# Fitting a nanobody to a helix-turn-helix regulator

A tryptophan on a protein surface, surrounded by lysines and polar groups, poses a double problem: a binder must cover the ring without stranding the charges around it. The target here, a helix-turn-helix transcriptional regulator from Bacillaceae, offered such a site. All structures and effects on binding below came from prediction, and none was measured in a laboratory.

Target: MNLKCNLKWLIPKSGKNQNEIANQMGVSKQMFSNWVSGRNYMRVDKAYKLAKILNVKVDDLYEEIDITDISK

Starting nanobody: QVQLQESGGGLVQAGDSLRLSCAASGRLSDLSAVGWFRQAPGKEREFVAASLSSTLYADSVKGRFTISRNNAKNTVYLQMNSLKPEDTAVYYCVATTYSDVDDNGDADDGEYWGQGTQVTVSS

Co-folded model of the target and the binder:
Amino acid sequence: MNLKCNLKWLIPKSGKNQNEIANQMGVSKQMFSNWVSGRNYMRVDKAYKLAKILNVKVDDLYEEIDITDISK
Amino acid sequence: QVQLQESGGGLVQAGDSLRLSCAASGRLSDLSAVGWFRQAPGKEREFVAASLSSTLYADSVKGRFTISRNNAKNTVYLQMNSLKPEDTAVYYCVATTYSDVDDNGDADDGEYWGQGTQVTVSS
């Protein structure tokens, strides 16, 4: 299963600073940046914490990629 | 490489409507998301709207702006109603692509920006 990360859109929508969010999450700026870029996935506990900080649902953080839809 | 071209900006009066267009090179179905940001002079760029699997809006535009797609024309629209002077900005079309993991570690290069279109709302 491939997931795309929506943080590039959700963080600016929240109006919050990315480094402030990383601090609230208790993670390094590099680790948080790797989540935003899609290099790494969050553990599920981190995803729930981040969703609360951004006032969104966990399902908003990631979307399943459907390979058949993108191959057309 | 995705290229984005905005159009539809201009000078309008408060209360007017305006529709921005963003033409994408390639197919819209190849983009994981498209959306709009804006930047007023002397201010930081701010989020306006995005079309993911659902639609997202900044609180300042919710209820007034609507994002939509026309896949046959490879075009994304931003319908802006009840415009206010505070909406004056350069509006940028932004897209992300589905990243294929590659061996050289450039997976985060899937974000593309248009050149921007000026919207000016006079009182």

Numbering runs sequentially along each chain, not by an antibody scheme. Residues belong to the binder unless marked as the target's.

## Around the target's Trp9 and Lys4

The first step was Leu52Val/Ala95Phe. Leu52 in CDR2 lay against target Asn6 and Trp9, while Ala95 in CDR3 grazed that tryptophan. The variant scored far below the starting design. No reliable pose emerged; the bulky phenylalanine may have crowded the site, though either edit could have been responsible.

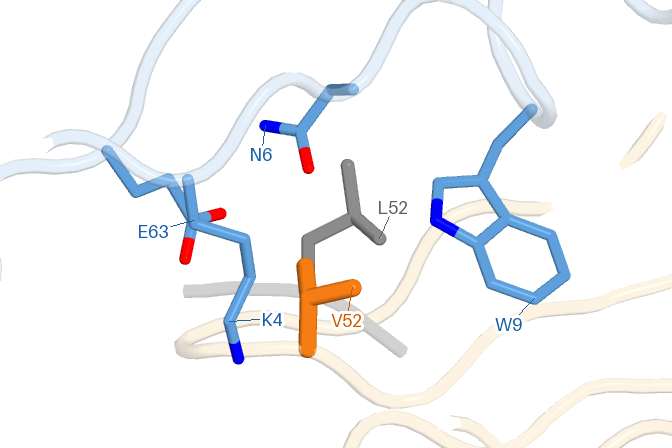
Leu52Val near target Asn6 and Trp9, with the old side chain gray, the new one orange and target residues blue. Dashes in these pictures mark polar contacts in a single prediction; the text follows the consensus of the predictions, so the two can differ.

Thr96Asp/Tyr98Pro altered CDR3, where Thr96 touched target Trp9 and Tyr98 rested on target Lys4 and Ile65. It scored level with the start, which remained the current lead. Asp96 formed salt bridges with target Lys4 and Lys8, but Pro98 kept only target Ile65, and Ser32 lost its backbone hydrogen bond to target Lys4. Gains and losses may have cancelled.

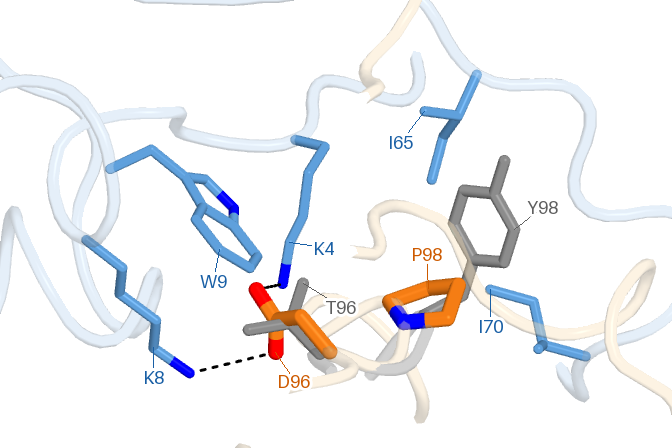
Thr96Asp/Tyr98Pro beside target Lys4, Lys8, Trp9 and Ile65.

Tyr98Phe/Gly110Ile removed the hydroxyl from that same tyrosine and enlarged a CDR3 glycine that had no stable contact. This pair greatly outperformed the start in silico and became the current lead. In a shifted pose, Phe98 met target Ile65 and Asp69, Ile110 reached target Trp9, and Thr97 replaced Ser32 in backbone bonding to target Lys4. Added nonpolar packing plausibly helped, though the credit could not be divided.

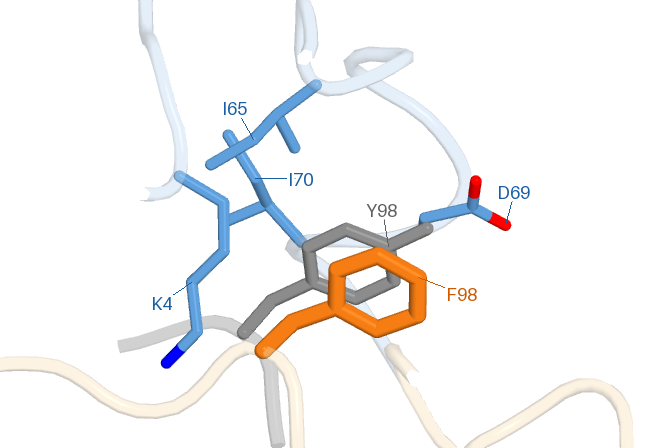
Tyr98Phe with target Lys4, Ile65 and Asp69.

## CDR1, CDR2 and their CDR3 neighbours

Asp30Ser/Ser32Tyr changed CDR1, where Asp30 brushed target Lys72 and Ser32 touched target Lys4. It scored above the current lead and replaced it. Ser30 stayed peripheral, whereas Tyr32 kept the lysine contact and hydrogen-bonded to target Asn6 and Glu63, suggesting that its reach mattered. Phe98 gained a backbone bond to target Lys4, although Ile110 slipped off target Trp9.

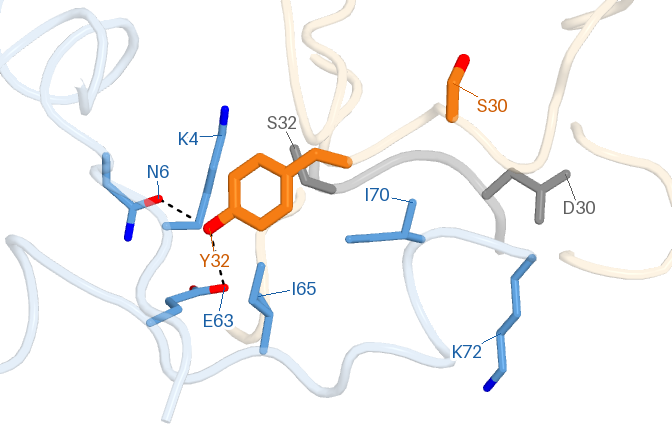
Asp30Ser/Ser32Tyr among target Lys4, Asn6, Glu63 and Lys72.

Next came Leu52Tyr/Asp103Leu. Leu52 still adjoined target Asn6 and Trp9; Asp103 in CDR3 paired with target Lys8 and contacted target Ser37 and Arg39. The design underperformed badly in silico. It had no dependable pose, perhaps owing to the larger ring, the missing charge or both.

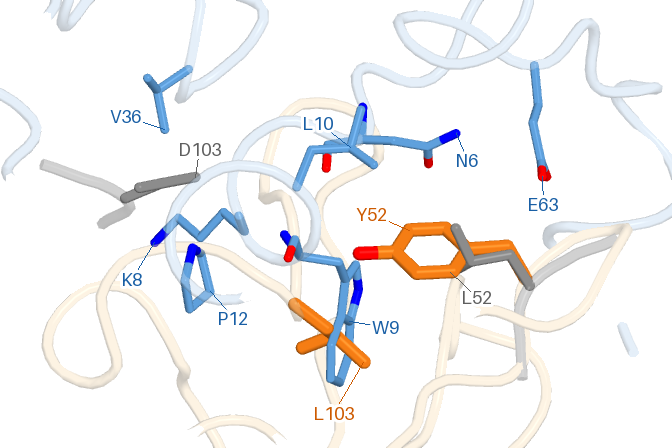
Leu52Tyr/Asp103Leu laid onto the earlier pose, near target Asn6, Lys8 and Trp9.

Tyr32Lys/Thr96Val replaced the tyrosine bridging target Asn6 and Glu63 and a threonine now hydrogen-bonded to target Trp9. The result fell far below the current lead, with no trustworthy pose. Valine lacks threonine's hydroxyl, and the new lysine might have repelled target Lys4.

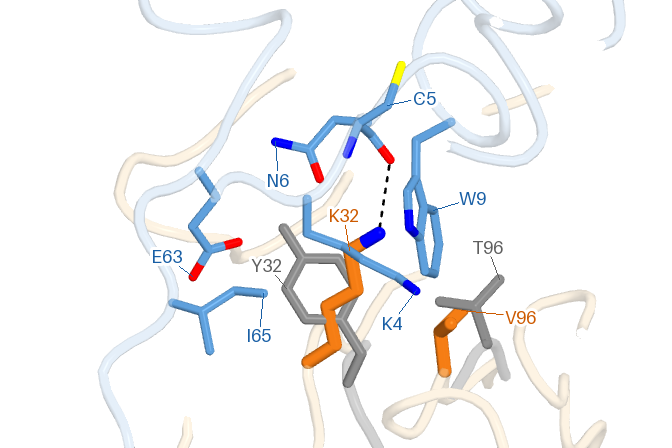
Tyr32Lys/Thr96Val near target Lys4, Asn6, Trp9 and Glu63.

Leu52Ile moved a branch point in the side chain touching target Asn6 and Trp9. It outperformed the current lead in silico and was carried forward. Ile52 kept only the tryptophan contact, Ile110 returned to that ring, and Ser53 lost its backbone bond to target Glu63. Isoleucine's shape probably let the binder settle better around the tryptophan.

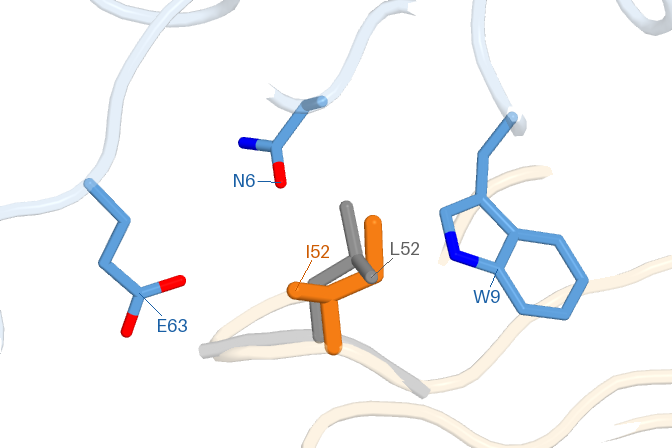
Leu52Ile beside target Asn6 and Trp9.

Tyr32Leu/Asp100Ile removed the ring lying on target Lys4 and Glu63 and a CDR3 salt bridge to that lysine. The variant scored far lower. In its shifted pose, Leu32 made no lasting contact, Ile100 only skimmed the target, and Thr97 and Phe98 lost their backbone bonds to target Lys4. Aliphatic groups apparently served this polar patch poorly.

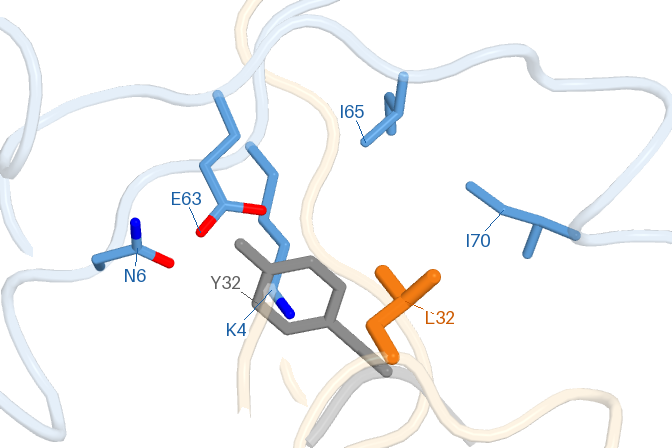
Tyr32Leu with target Lys4, Asn6 and Glu63.

Tyr32Asp/Ile52Tyr changed the same tyrosine along with the isoleucine on target Trp9. It underperformed severely in silico, leaving the pose uncertain. Aspartate may have repelled target Glu63, and tyrosine may have been too large for position 52, although it was never tried there alone.

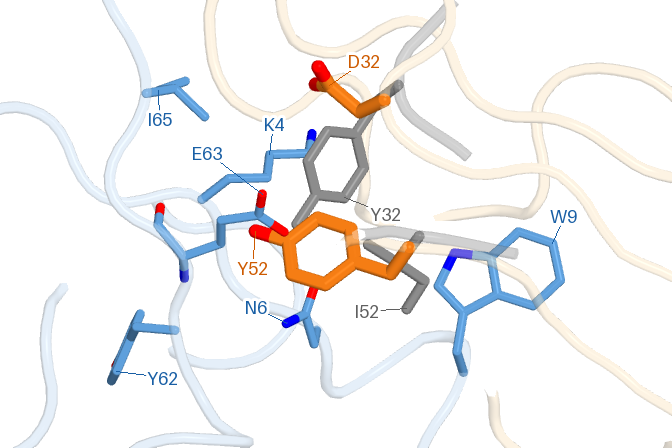
Tyr32Asp/Ile52Tyr laid onto the earlier pose, near target Asn6, Trp9 and Glu63.

## The CDR3 loop and the rim

Asp103Val/Gly105Ser replaced the partner of target Lys8 and a glycine whose backbone bonded to target Gln18 and Ser33. This step scored far below the current lead. No convincing pose formed; a salt bridge was forfeited, and the loop may have needed glycine's conformational freedom.

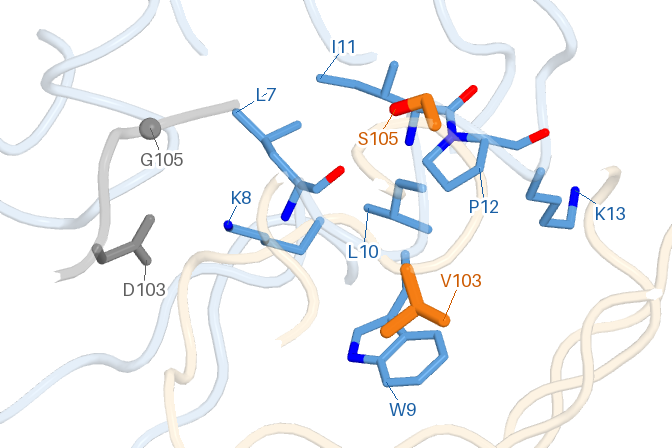
Asp103Val/Gly105Ser laid onto the earlier pose, near target Lys8 and Ile11.

In Arg27Lys/Thr97Ser, the original CDR1 arginine bonded to the backbone of target Lys72, and the threonine's backbone to target Lys4. The pair underperformed heavily in silico. Lys27 lost steady contact, Ser97 merely grazed target Lys4, and Thr96 lost its bond to target Trp9. Arginine's reach or threonine's branching may have held these contacts in place.

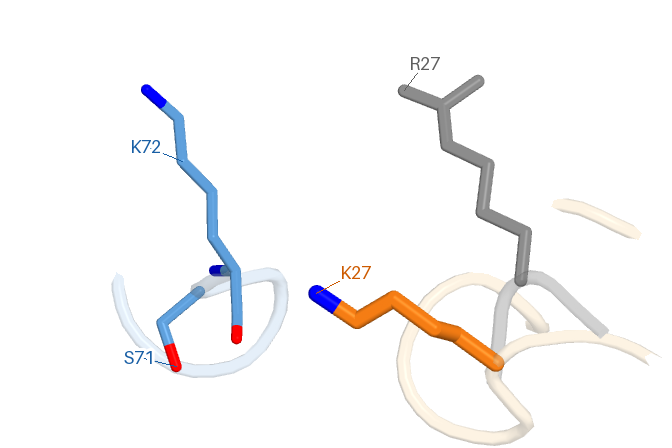
Arg27Lys beside target Ser71 and Lys72.

Gly105Tyr/Ile110Met enlarged the glycine bonded to target Gln18 and Ser33 and put a flexible chain where isoleucine met target Trp9. It scored far lower, without a credible pose. The ring might not have fitted the loop, but methionine could also have contributed.

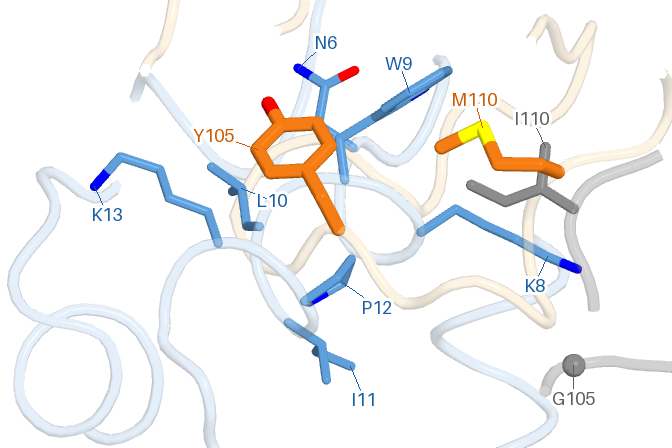
Gly105Tyr/Ile110Met laid onto the earlier pose, near target Lys8, Trp9 and Ile11.

Asp109Thr/Ile110Asn altered a backbone partner of target Lys8 and the isoleucine on target Trp9. The design dropped far below the current lead, and its placement was unresolved. Losing negative charge near the lysine, or nonpolar cover over the tryptophan, could explain this.

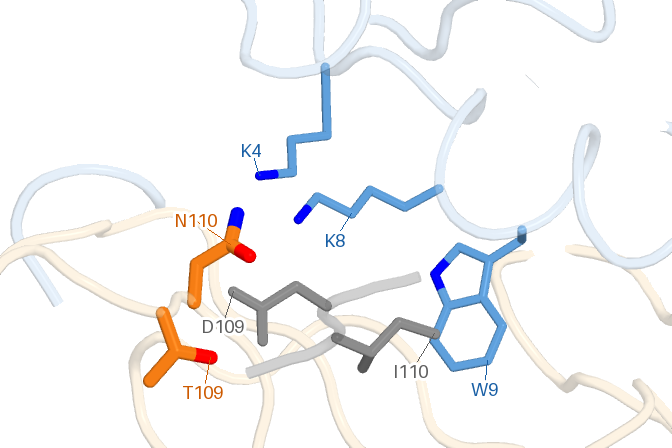
Asp109Thr/Ile110Asn laid onto the earlier pose, near target Lys8 and Trp9.

## Contacts from the target's Ile65 to its Ser33

Phe98Leu replaced the ring on target Ile65 and Asp69, at a residue whose backbone bonded to target Lys4. It underperformed the current lead in silico. Leu98 touched target Ile65 and Ile70 but lost the backbone bond, so phenylalanine probably positioned the loop better in this pose.

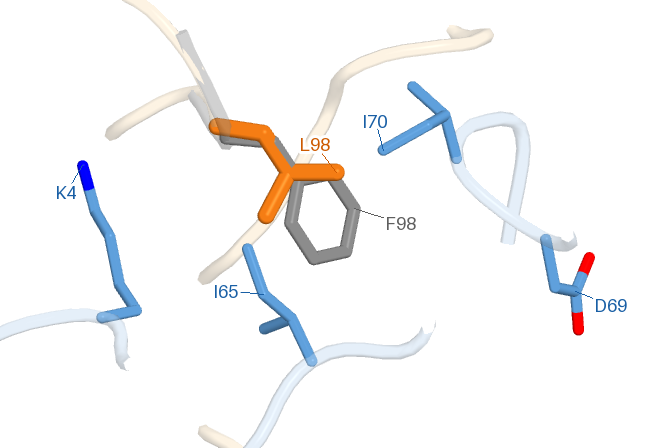
Phe98Leu among target Lys4, Ile65, Asp69 and Ile70.

Ser30Ile/Gly105Tyr changed a serine just reaching target Lys72 and, again, the glycine bonded to target Gln18 and Ser33. It scored far below the current lead, with no settled pose. Every replacement of Gly105 had ended this way, which implicated the glycine, although each came with another edit.

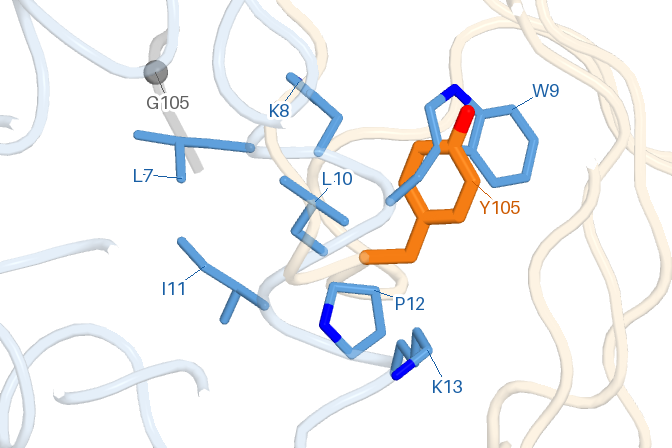
Gly105Tyr laid onto the earlier pose, near target Lys8 and Ile11.

Tyr32Phe deleted only the hydroxyl from a residue that rested on target Lys4 and Glu63 and bonded to target Asn6. The variant underperformed by a wide margin in silico. The ring still packed, but its hydrogen bond vanished, as did the backbone bond from Phe98 to target Lys4. The hydroxyl evidently helped anchor this region.

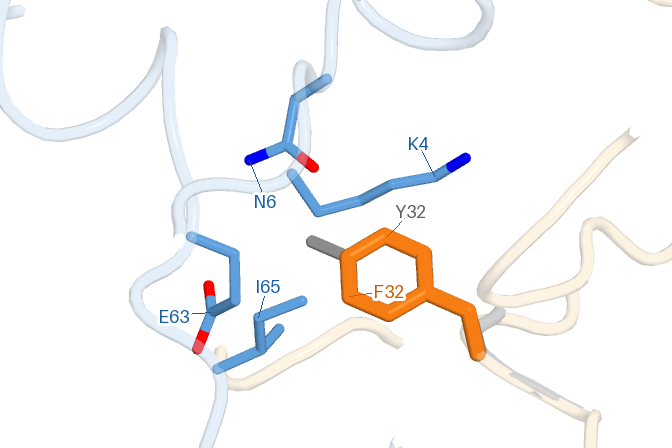
Tyr32Phe with target Lys4, Asn6 and Glu63.

Asn104Asp added charge to a CDR3 residue whose backbone bonded to target Ser33. It scored far below the current lead. Asp104 lost contact, and Asp103 and Gly105 lost backbone bonds to target Arg39 and Gln18, respectively, although Asp102 gained a salt bridge to that arginine. Repulsion within the already acidic loop may have reshaped it.

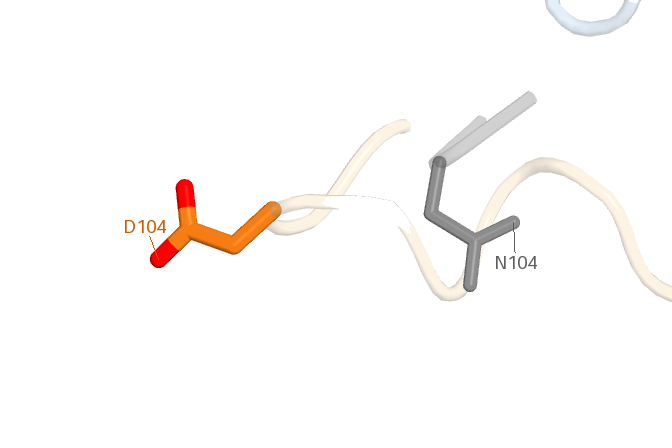
Asn104Asp, with the old binder laid onto the new pose and no target residue near enough to draw.

## The whole interface

The best design carried Asp30Ser/Ser32Tyr/Leu52Ile/Tyr98Phe/Gly110Ile. It scored far above the start, and its interface was predicted with confidence.

Final nanobody: QVQLQESGGGLVQAGDSLRLSCAASGRLSSLYAVGWFRQAPGKEREFVAASISSTLYADSVKGRFTISRNNAKNTVYLQMNSLKPEDTAVYYCVATTFSDVDDNGDADDIEYWGQGTQVTVSS

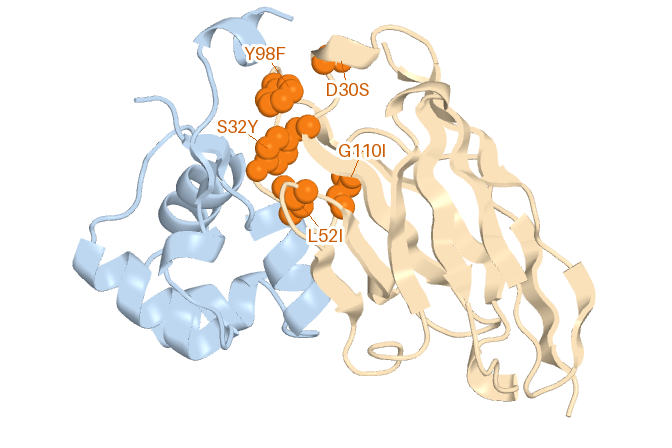
The final complex, with the target pale blue, the binder pale orange and the changed side chains as orange spheres.

The predictions favored nonpolar cover for target Trp9, supplied by Ile52 and Ile110 alongside Ala33, framework Phe37, Ala50 and Val94. At the neighbouring edge they favored tyrosine at 32, with its hydroxyl, and phenylalanine over leucine at 98. Asp100 and Asp103 complemented target Lys4 and Lys8, while Thr97, Asn104 and Gly105 provided backbone hydrogen bonds.

The clearest things to avoid, by these predictions, were losing the hydroxyl at 32 and adding negative charge at 104. Paired edits also argued, less directly, against a ring at 52, any side chain at 105, and nonpolar replacements for the salt-bridging aspartates.